Side chains of a minibinder against a PemK/MazF family toxin

An aspartate, the last residue of the chain, marks one edge of a largely hydrophobic site on the target, a PemK/MazF family toxin from a type II toxin-antitoxin system. Facing it is a 66-residue helical minibinder. All structures and binding effects described here come from a computer model, not from measurement.

Target sequence: MQNEDLKFDEWNEVKKHIEKEKNKIVKKQKIYWIKIGKNIGSEIFGKGRVFARPVLVINVFYNGLFLGVPLSSKTKNKSGKLYYKFTDEKGNSQVALLGQMKIFDNKRKITFESNVKNEDFILIKEKIKKNIID

Starting binder, the first parent sequence: QRKFKTPSEAVEWLRRKLLRRAREIYRRARGRGDEEGMAYYRAKVNLAASLRMILAEAREREAAEQ

Folding the sequences together gives this model.
């Protein structure tokens, strides 16, 4: 088996652990490290032993679910309607991958990372509305 | 502003809107090498599929409240 096959198996074990987690809380406009997993092809994936990535919370739902937008620090060649580039609170360049936003369970949360500035959050929501929703 | 009687009605409306808009884009973009259009199509379909995660639970809660 190739090393990628082992990564999928490792992620499967992490998933079993996530399922046993207690309920957690997230809040909109905050960025959290989220266990998003090992995924296929060009789909955004998580890094490290627990397959995690920063995710911006757009909206919180009842029952421990939230709508999240994965972030990447690799900003080159990521421009246009499905992306939003910004500088985070730590001064680092980030891009919001609007085209890969999805519903996540709060149990995937590891820890709080940072806030998004009001002006960026407004523009992110406007871009989502105009380019994905409408 | 759009008004909905229940949260599940709002989510289903959004899901249907996303799929309707996705079909319009697909129709114009398919077979024409329009990679940007296909990316928008996939984004809408992916979000619509993801919204299904909350529909069954929303309907169950709403039924219990009646």
């Amino acid at each position: 088996m190739q090393n990628e096959d082992l990564k999928f198996d490792e992620w499967n074990e992490v998933k079993k652990h996530i399922e046993k987690e207690k309920n957690k809380i997230v809040k909109k406009q905050k960025i959290y490290w989220i266990k998003i997993g090992k995924n296929i092809g060009s789909e955004i994936f998580g890094k490290g032993r627990v397959f995690a990535r920063p995710v911006l919370v757009i909206n919180v739902f009842y029952n421990g679910l939230f709508l999240g937008v994965p972030l990447s620090s690799k900003t080159k060649n990521k421009s246009g309607k499905l992306y939003y580039k910004f500088t985070d609170e730590k001064g680092n360049s980030q891009v919001a991958l609007l085209g890969q936003m999805k519903i996540f369970d709060n149990k995937r949360k590891i820890t709080f990372e940072s806030n998004v500035k009001n002006e960026d959050f407004i523009l992110i929501k406007e871009k989502i509305k105009k380019n994905i929703i409408d | 502003q759009r008004k909905f009687k229940t949260p599940s009605e709002a989510v289903e409306w959004l899901r249907r809107k996303l799929l309707r808009r996705a079909r319009e884009i697909y129709r114009r973009a398919r077979g024409r090498g329009d990679e940007e259009g296909m990316a928008y199509y996939r984004a809408k379909v992916n979000l619509a599929a993801s919204l299904r995660m909350i529909l069954a639970e929303a309907r169950e809660r709403e039924a219990a409240e009646q």

If the binder had Y to F at position 40, L to A at 47, I to L at 54 and R to W at 61, would it lose grip on the target?

Prediction: Yes, its grip would loosen greatly. In the parent sequence, these second-helix residues touch target K81, L82, M101, F61, L65, I103 and Y62. The mutant cannot be placed reliably, and no single mutation can be blamed.

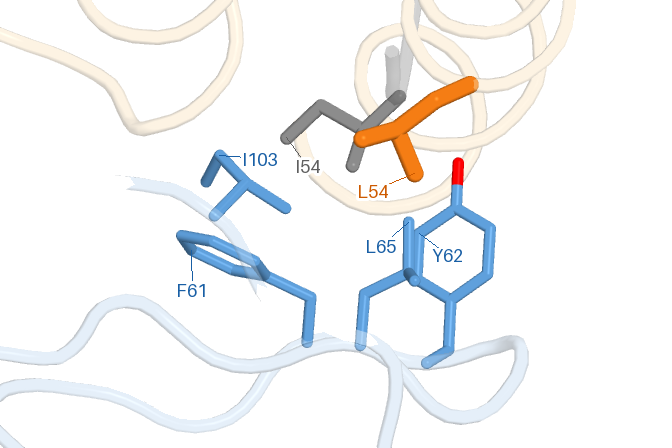
I to L at position 54 near target F61, L65 and I103, with the old side chain gray, the new one orange and target residues blue. Only one of the repeated predictions is pictured each time, with dashes for its possible hydrogen bonds; only those that persist from model to model count as bonds in the text.

Does L to I at position 47 alone make this a weaker binder?

Prediction: Yes, far weaker. Binder L47 rests against target M101, while the mutant has no dependable bound structure. Isoleucine is the same size but branches nearer the backbone, so shape probably matters here.

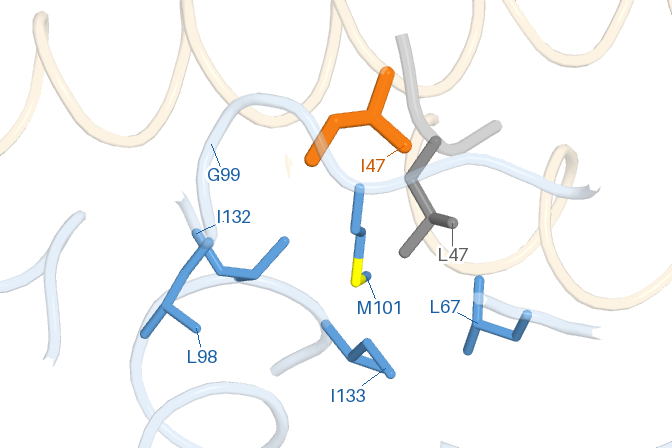
L to I at position 47, near target L67, M101 and I133.

How does binding shift, if at all, with L to D at position 14, R to K at 21, A to S at 43 and E to Q at 57?

Prediction: It shifts sharply downward. In the parent sequence, L14 touches target I133, R21 grazes the target's tail, A43 sits against target L82 and G99, and E57 hydrogen-bonds to target N63. The mutant's placement is uncertain, but polar groups at the nonpolar contacts of positions 14 and 43 are a plausible cost.

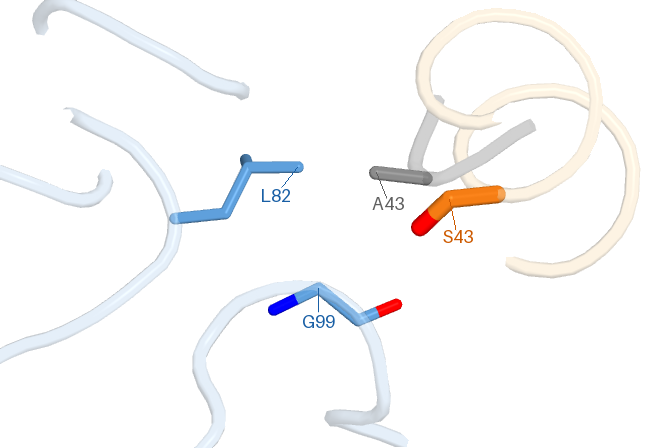
A to S at position 43, overlaid on the parent's pose beside target L82 and G99.

Would the binder lose grip with A to L at position 39, Y to Q at 40, K to F at 44 and R to E at 61?

Prediction: Yes, a great deal, so the starting design remains the parent sequence. Binder K44 hydrogen-bonds to the backbone of target I132 and D134, which a phenylalanine side chain cannot do. The other mutations alter residues beside target K81, L82 and Y62, and without a trustworthy structure the cause stays open.

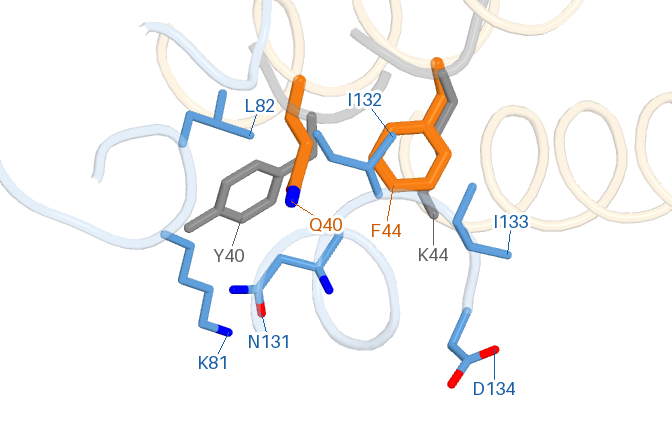
K to F at position 44 and Y to Q at 40, overlaid on the parent's pose near target K81, L82, I132 and D134.

Does I to L at position 54, by itself, weaken the binder?

Prediction: No, it strengthens it, and this mutant becomes the parent sequence. Leucine keeps the contacts with target F61 and L65 and gives up the one with I103. Its greater preference for helices may help, since the contacts alone do not explain the gain.

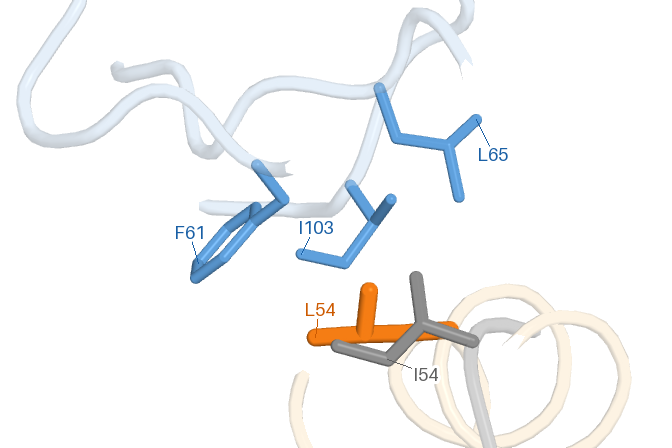
I to L at position 54, with target F61, L65 and I103.

What happens to binding with L to I at position 14, L to F at 18, K to M at 44 and L to F at 54?

Prediction: It falls steeply, and no reliable complex emerges. Methionine cannot supply the hydrogen bonds of binder K44, while the other mutations reshape side chains that lay against target I133, I132, F61 and L65. Any of them could contribute.

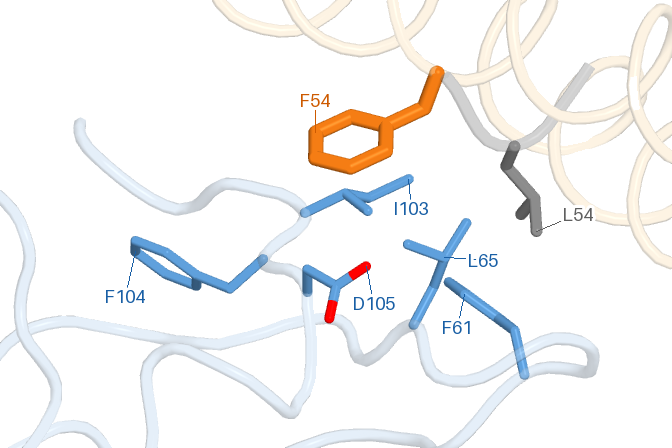
L to F at position 54, near target F61, L65 and I103.

If Y to V at position 40 were made, would the binder lose grip?

Prediction: No, its grip would tighten greatly, and the mutation is carried forward. Valine touches target K81 and L82 as tyrosine did, and binder E36 now leans on K81 and hydrogen-bonds to its backbone. The smaller side chain may let the helix settle against this target loop.

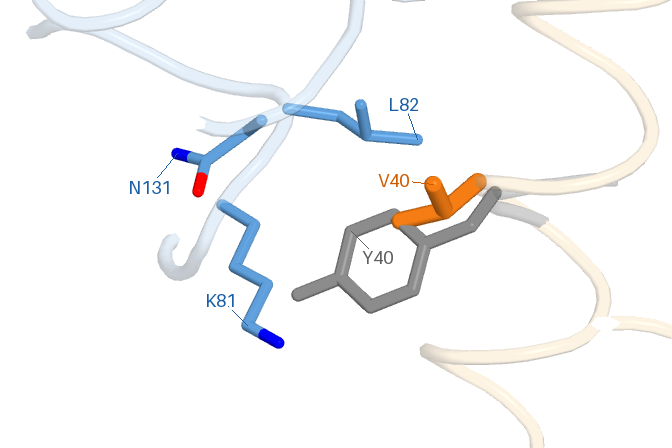
Y to V at position 40, with target K81, L82 and N131.

Do V to I at position 40, L to F at 47, M to L at 53 and E to A at 57 make a weaker binder?

Prediction: No, a stronger one, and all four enter the parent sequence. Binder F47 reaches target L67 and I133 as well as M101, suggesting that the ring fills a hydrophobic space more fully. Binder I40 stays on target K81 and L82, and L53 on target I103. Binder A57 loses target L65 but still touches N63, hydrogen-bonding to it through its own backbone. The gain belongs to the set as a whole.

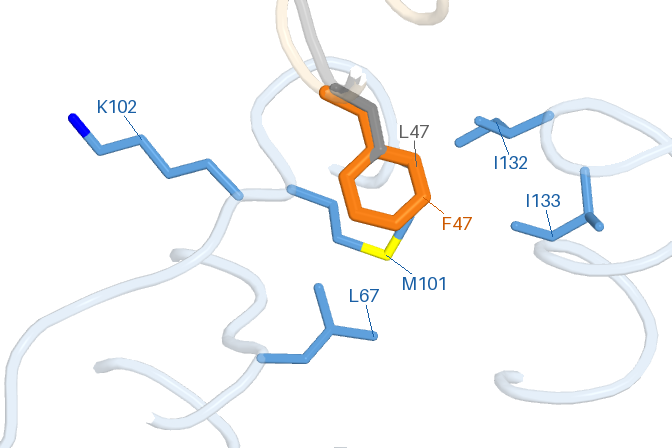
L to F at position 47, with target L67, M101 and I133.

How does binding shift, if at all, with I to R at position 40, K to R at 44, F to L at 47 and S to N at 50?

Prediction: It shifts far downward. Both arginines add hydrogen bonds to the backbone of target N131, and N50 keeps serine's contacts with target K102 and I103. However, R40 brings a positive charge close to target K81, L47 reaches only target M101, and binder A43 and L51 lose target L82 and I103, respectively. Repulsion and poorer packing probably outweigh the added bonds.

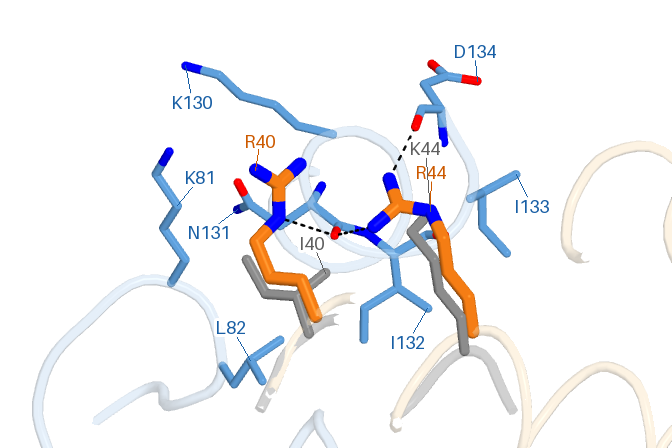
K to R at position 44 and I to R at 40, near target K81, N131, I132 and D134.

Would R to E at position 61 loosen the binder's grip?

Prediction: No, its grip would stay about the same, and the parent sequence is kept. Arginine lies against target Y62, whereas glutamate only brushes Y62 and N63, so this peripheral contact seems to contribute little.

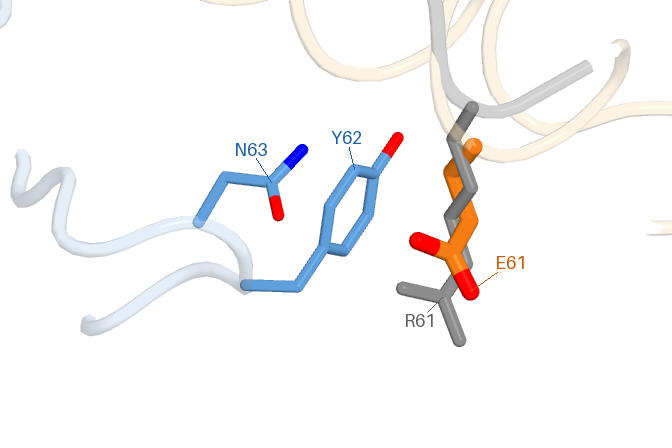
R to E at position 61, beside target Y62 and N63.

Is the binder weaker with R to Q at position 21, E to R at 36, L to F at 54 and A to R at 58?

Prediction: Yes, much weaker. Binder Q21 and R58 gain hydrogen bonds to target D134 and Y62, respectively, and F54 trades target L65 for Y62. Meanwhile positions 36 and 40 both let go of target K81, L51 leaves target I103, and K17 loses its salt bridge to target D134. Such scattered losses suggest a disturbed overall fit.

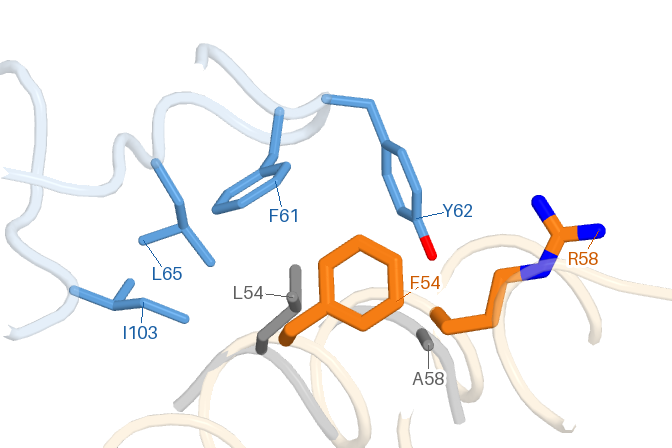
L to F at position 54 and A to R at 58, with target F61, Y62 and L65.

Does binding shift with R to N at position 42?

Prediction: Not appreciably, so arginine stays. Although this position is on the second helix, neither side chain makes lasting contact with the target.

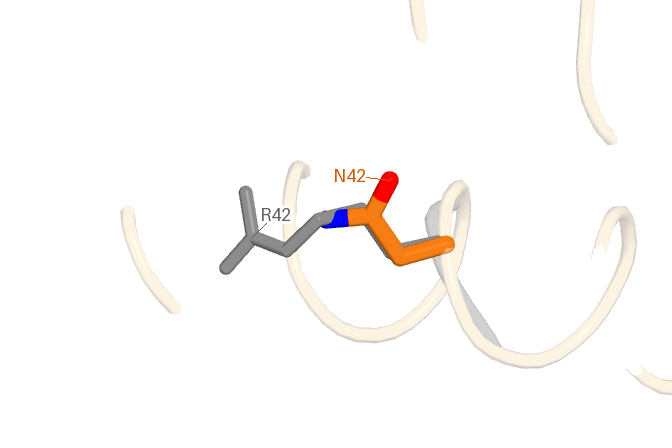
R to N at position 42, with no target residue near enough to draw.

If K to E at position 17 were made, would the binder lose grip?

Prediction: No, its grip would be much the same, and the parent sequence stands. The salt bridge from the first helix to target D134 disappears, and glutamate finds no replacement. Ion pairs exposed to water often contribute little, which may be the case here.

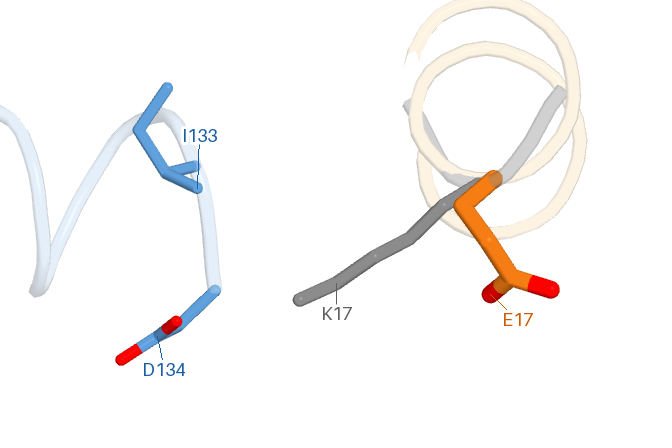
K to E at position 17, near target I133 and D134.

Does L to V at position 53 make this a weaker binder?

Prediction: No, binding is essentially unchanged, and leucine is retained. Valine still meets target I103 and adds L65, so this position appears to accept more than one hydrophobic shape.

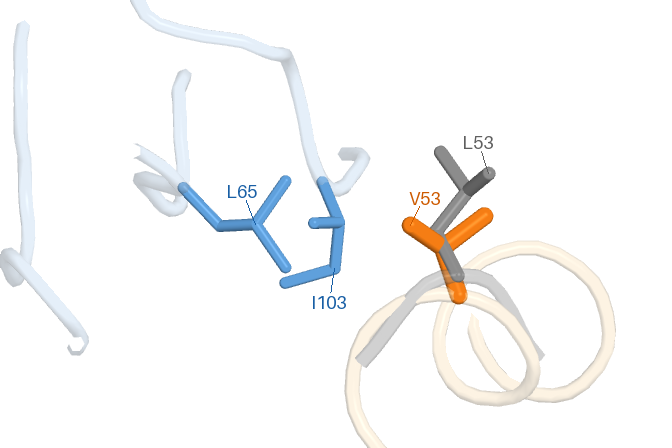
L to V at position 53, with target L65 and I103.

How does binding respond to L to F at position 18?

Prediction: It drops sharply. On the first helix, leucine only skims target I132 and I133, whereas phenylalanine presses on I133 and binder K17 loses its salt bridge. Since losing that bridge was tolerated before, crowding of the target's tail by the ring is the likelier cause.

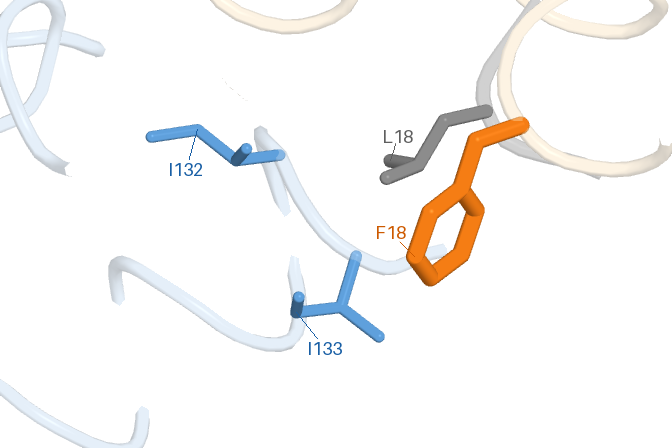
L to F at position 18, beside target I132 and I133.

Would the binder lose grip with K to E at position 44?

Prediction: Yes, its grip would loosen severely, leaving no credible bound arrangement. Lysine donates hydrogen bonds to the backbone of target I132 and D134. Glutamate cannot, and the acidic end of the target chain probably repels it.

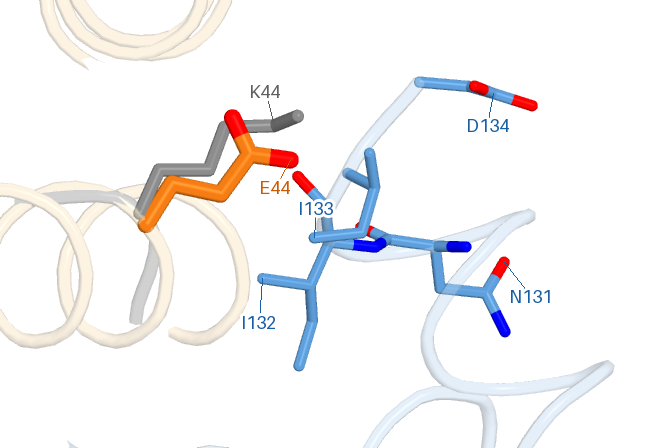
K to E at position 44, overlaid on the parent's pose near target I132 and D134.

Does E to D at position 12 weaken the binder?

Prediction: No, binding is about the same, and the parent sequence is kept. This first-helix mutation preserves the charge, and neither residue steadily touches the target.

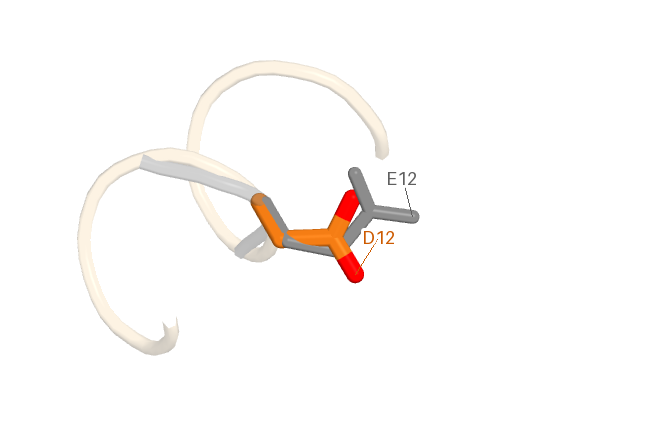
E to D at position 12, with no target residue close enough to show.

The best design overall carries Y to I at position 40, L to F at 47, M to L at 53, I to L at 54 and E to A at 57. It is predicted to bind far better than the start, through a confidently modelled interface.

Final sequence: QRKFKTPSEAVEWLRRKLLRRAREIYRRARGRGDEEGMAIYRAKVNFAASLRLLLAAAREREAAEQ

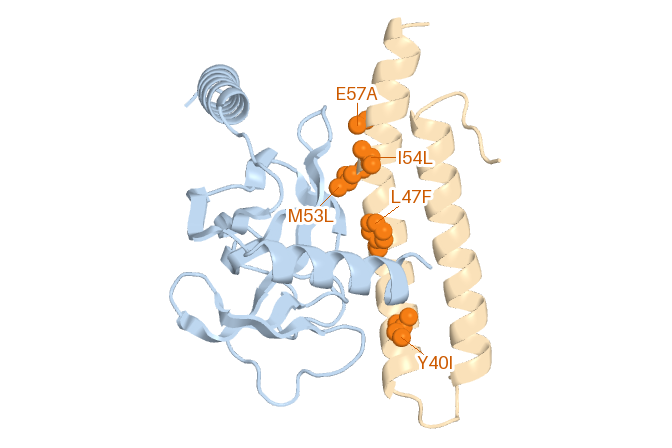
The whole final complex, with the target pale blue, the binder pale orange and side chains that differ from the start as orange spheres.

The predictions favor a binder whose second helix carries most of the interface. They favor lysine at position 44, bonding to the backbone of the target's tail, and a compact hydrophobe such as valine or isoleucine at 40, with E36 alongside on target K81. Leucine suits position 54, against target F61 and L65, and the best combination has phenylalanine at 47, spanning target L67, M101 and I133. Binder A43, S50 and L51 complete this face, though none is tested alone.

The predictions disfavor glutamate at 44, isoleucine at 47, phenylalanine at 18 and bulky tyrosine at 40. Arginine near target K81 and phenylalanine at 54 are also suspect, but appear only alongside other mutations. Binder positions 12, 17, 42, 53 and 61 each accept the single mutation tried with little change in predicted binding.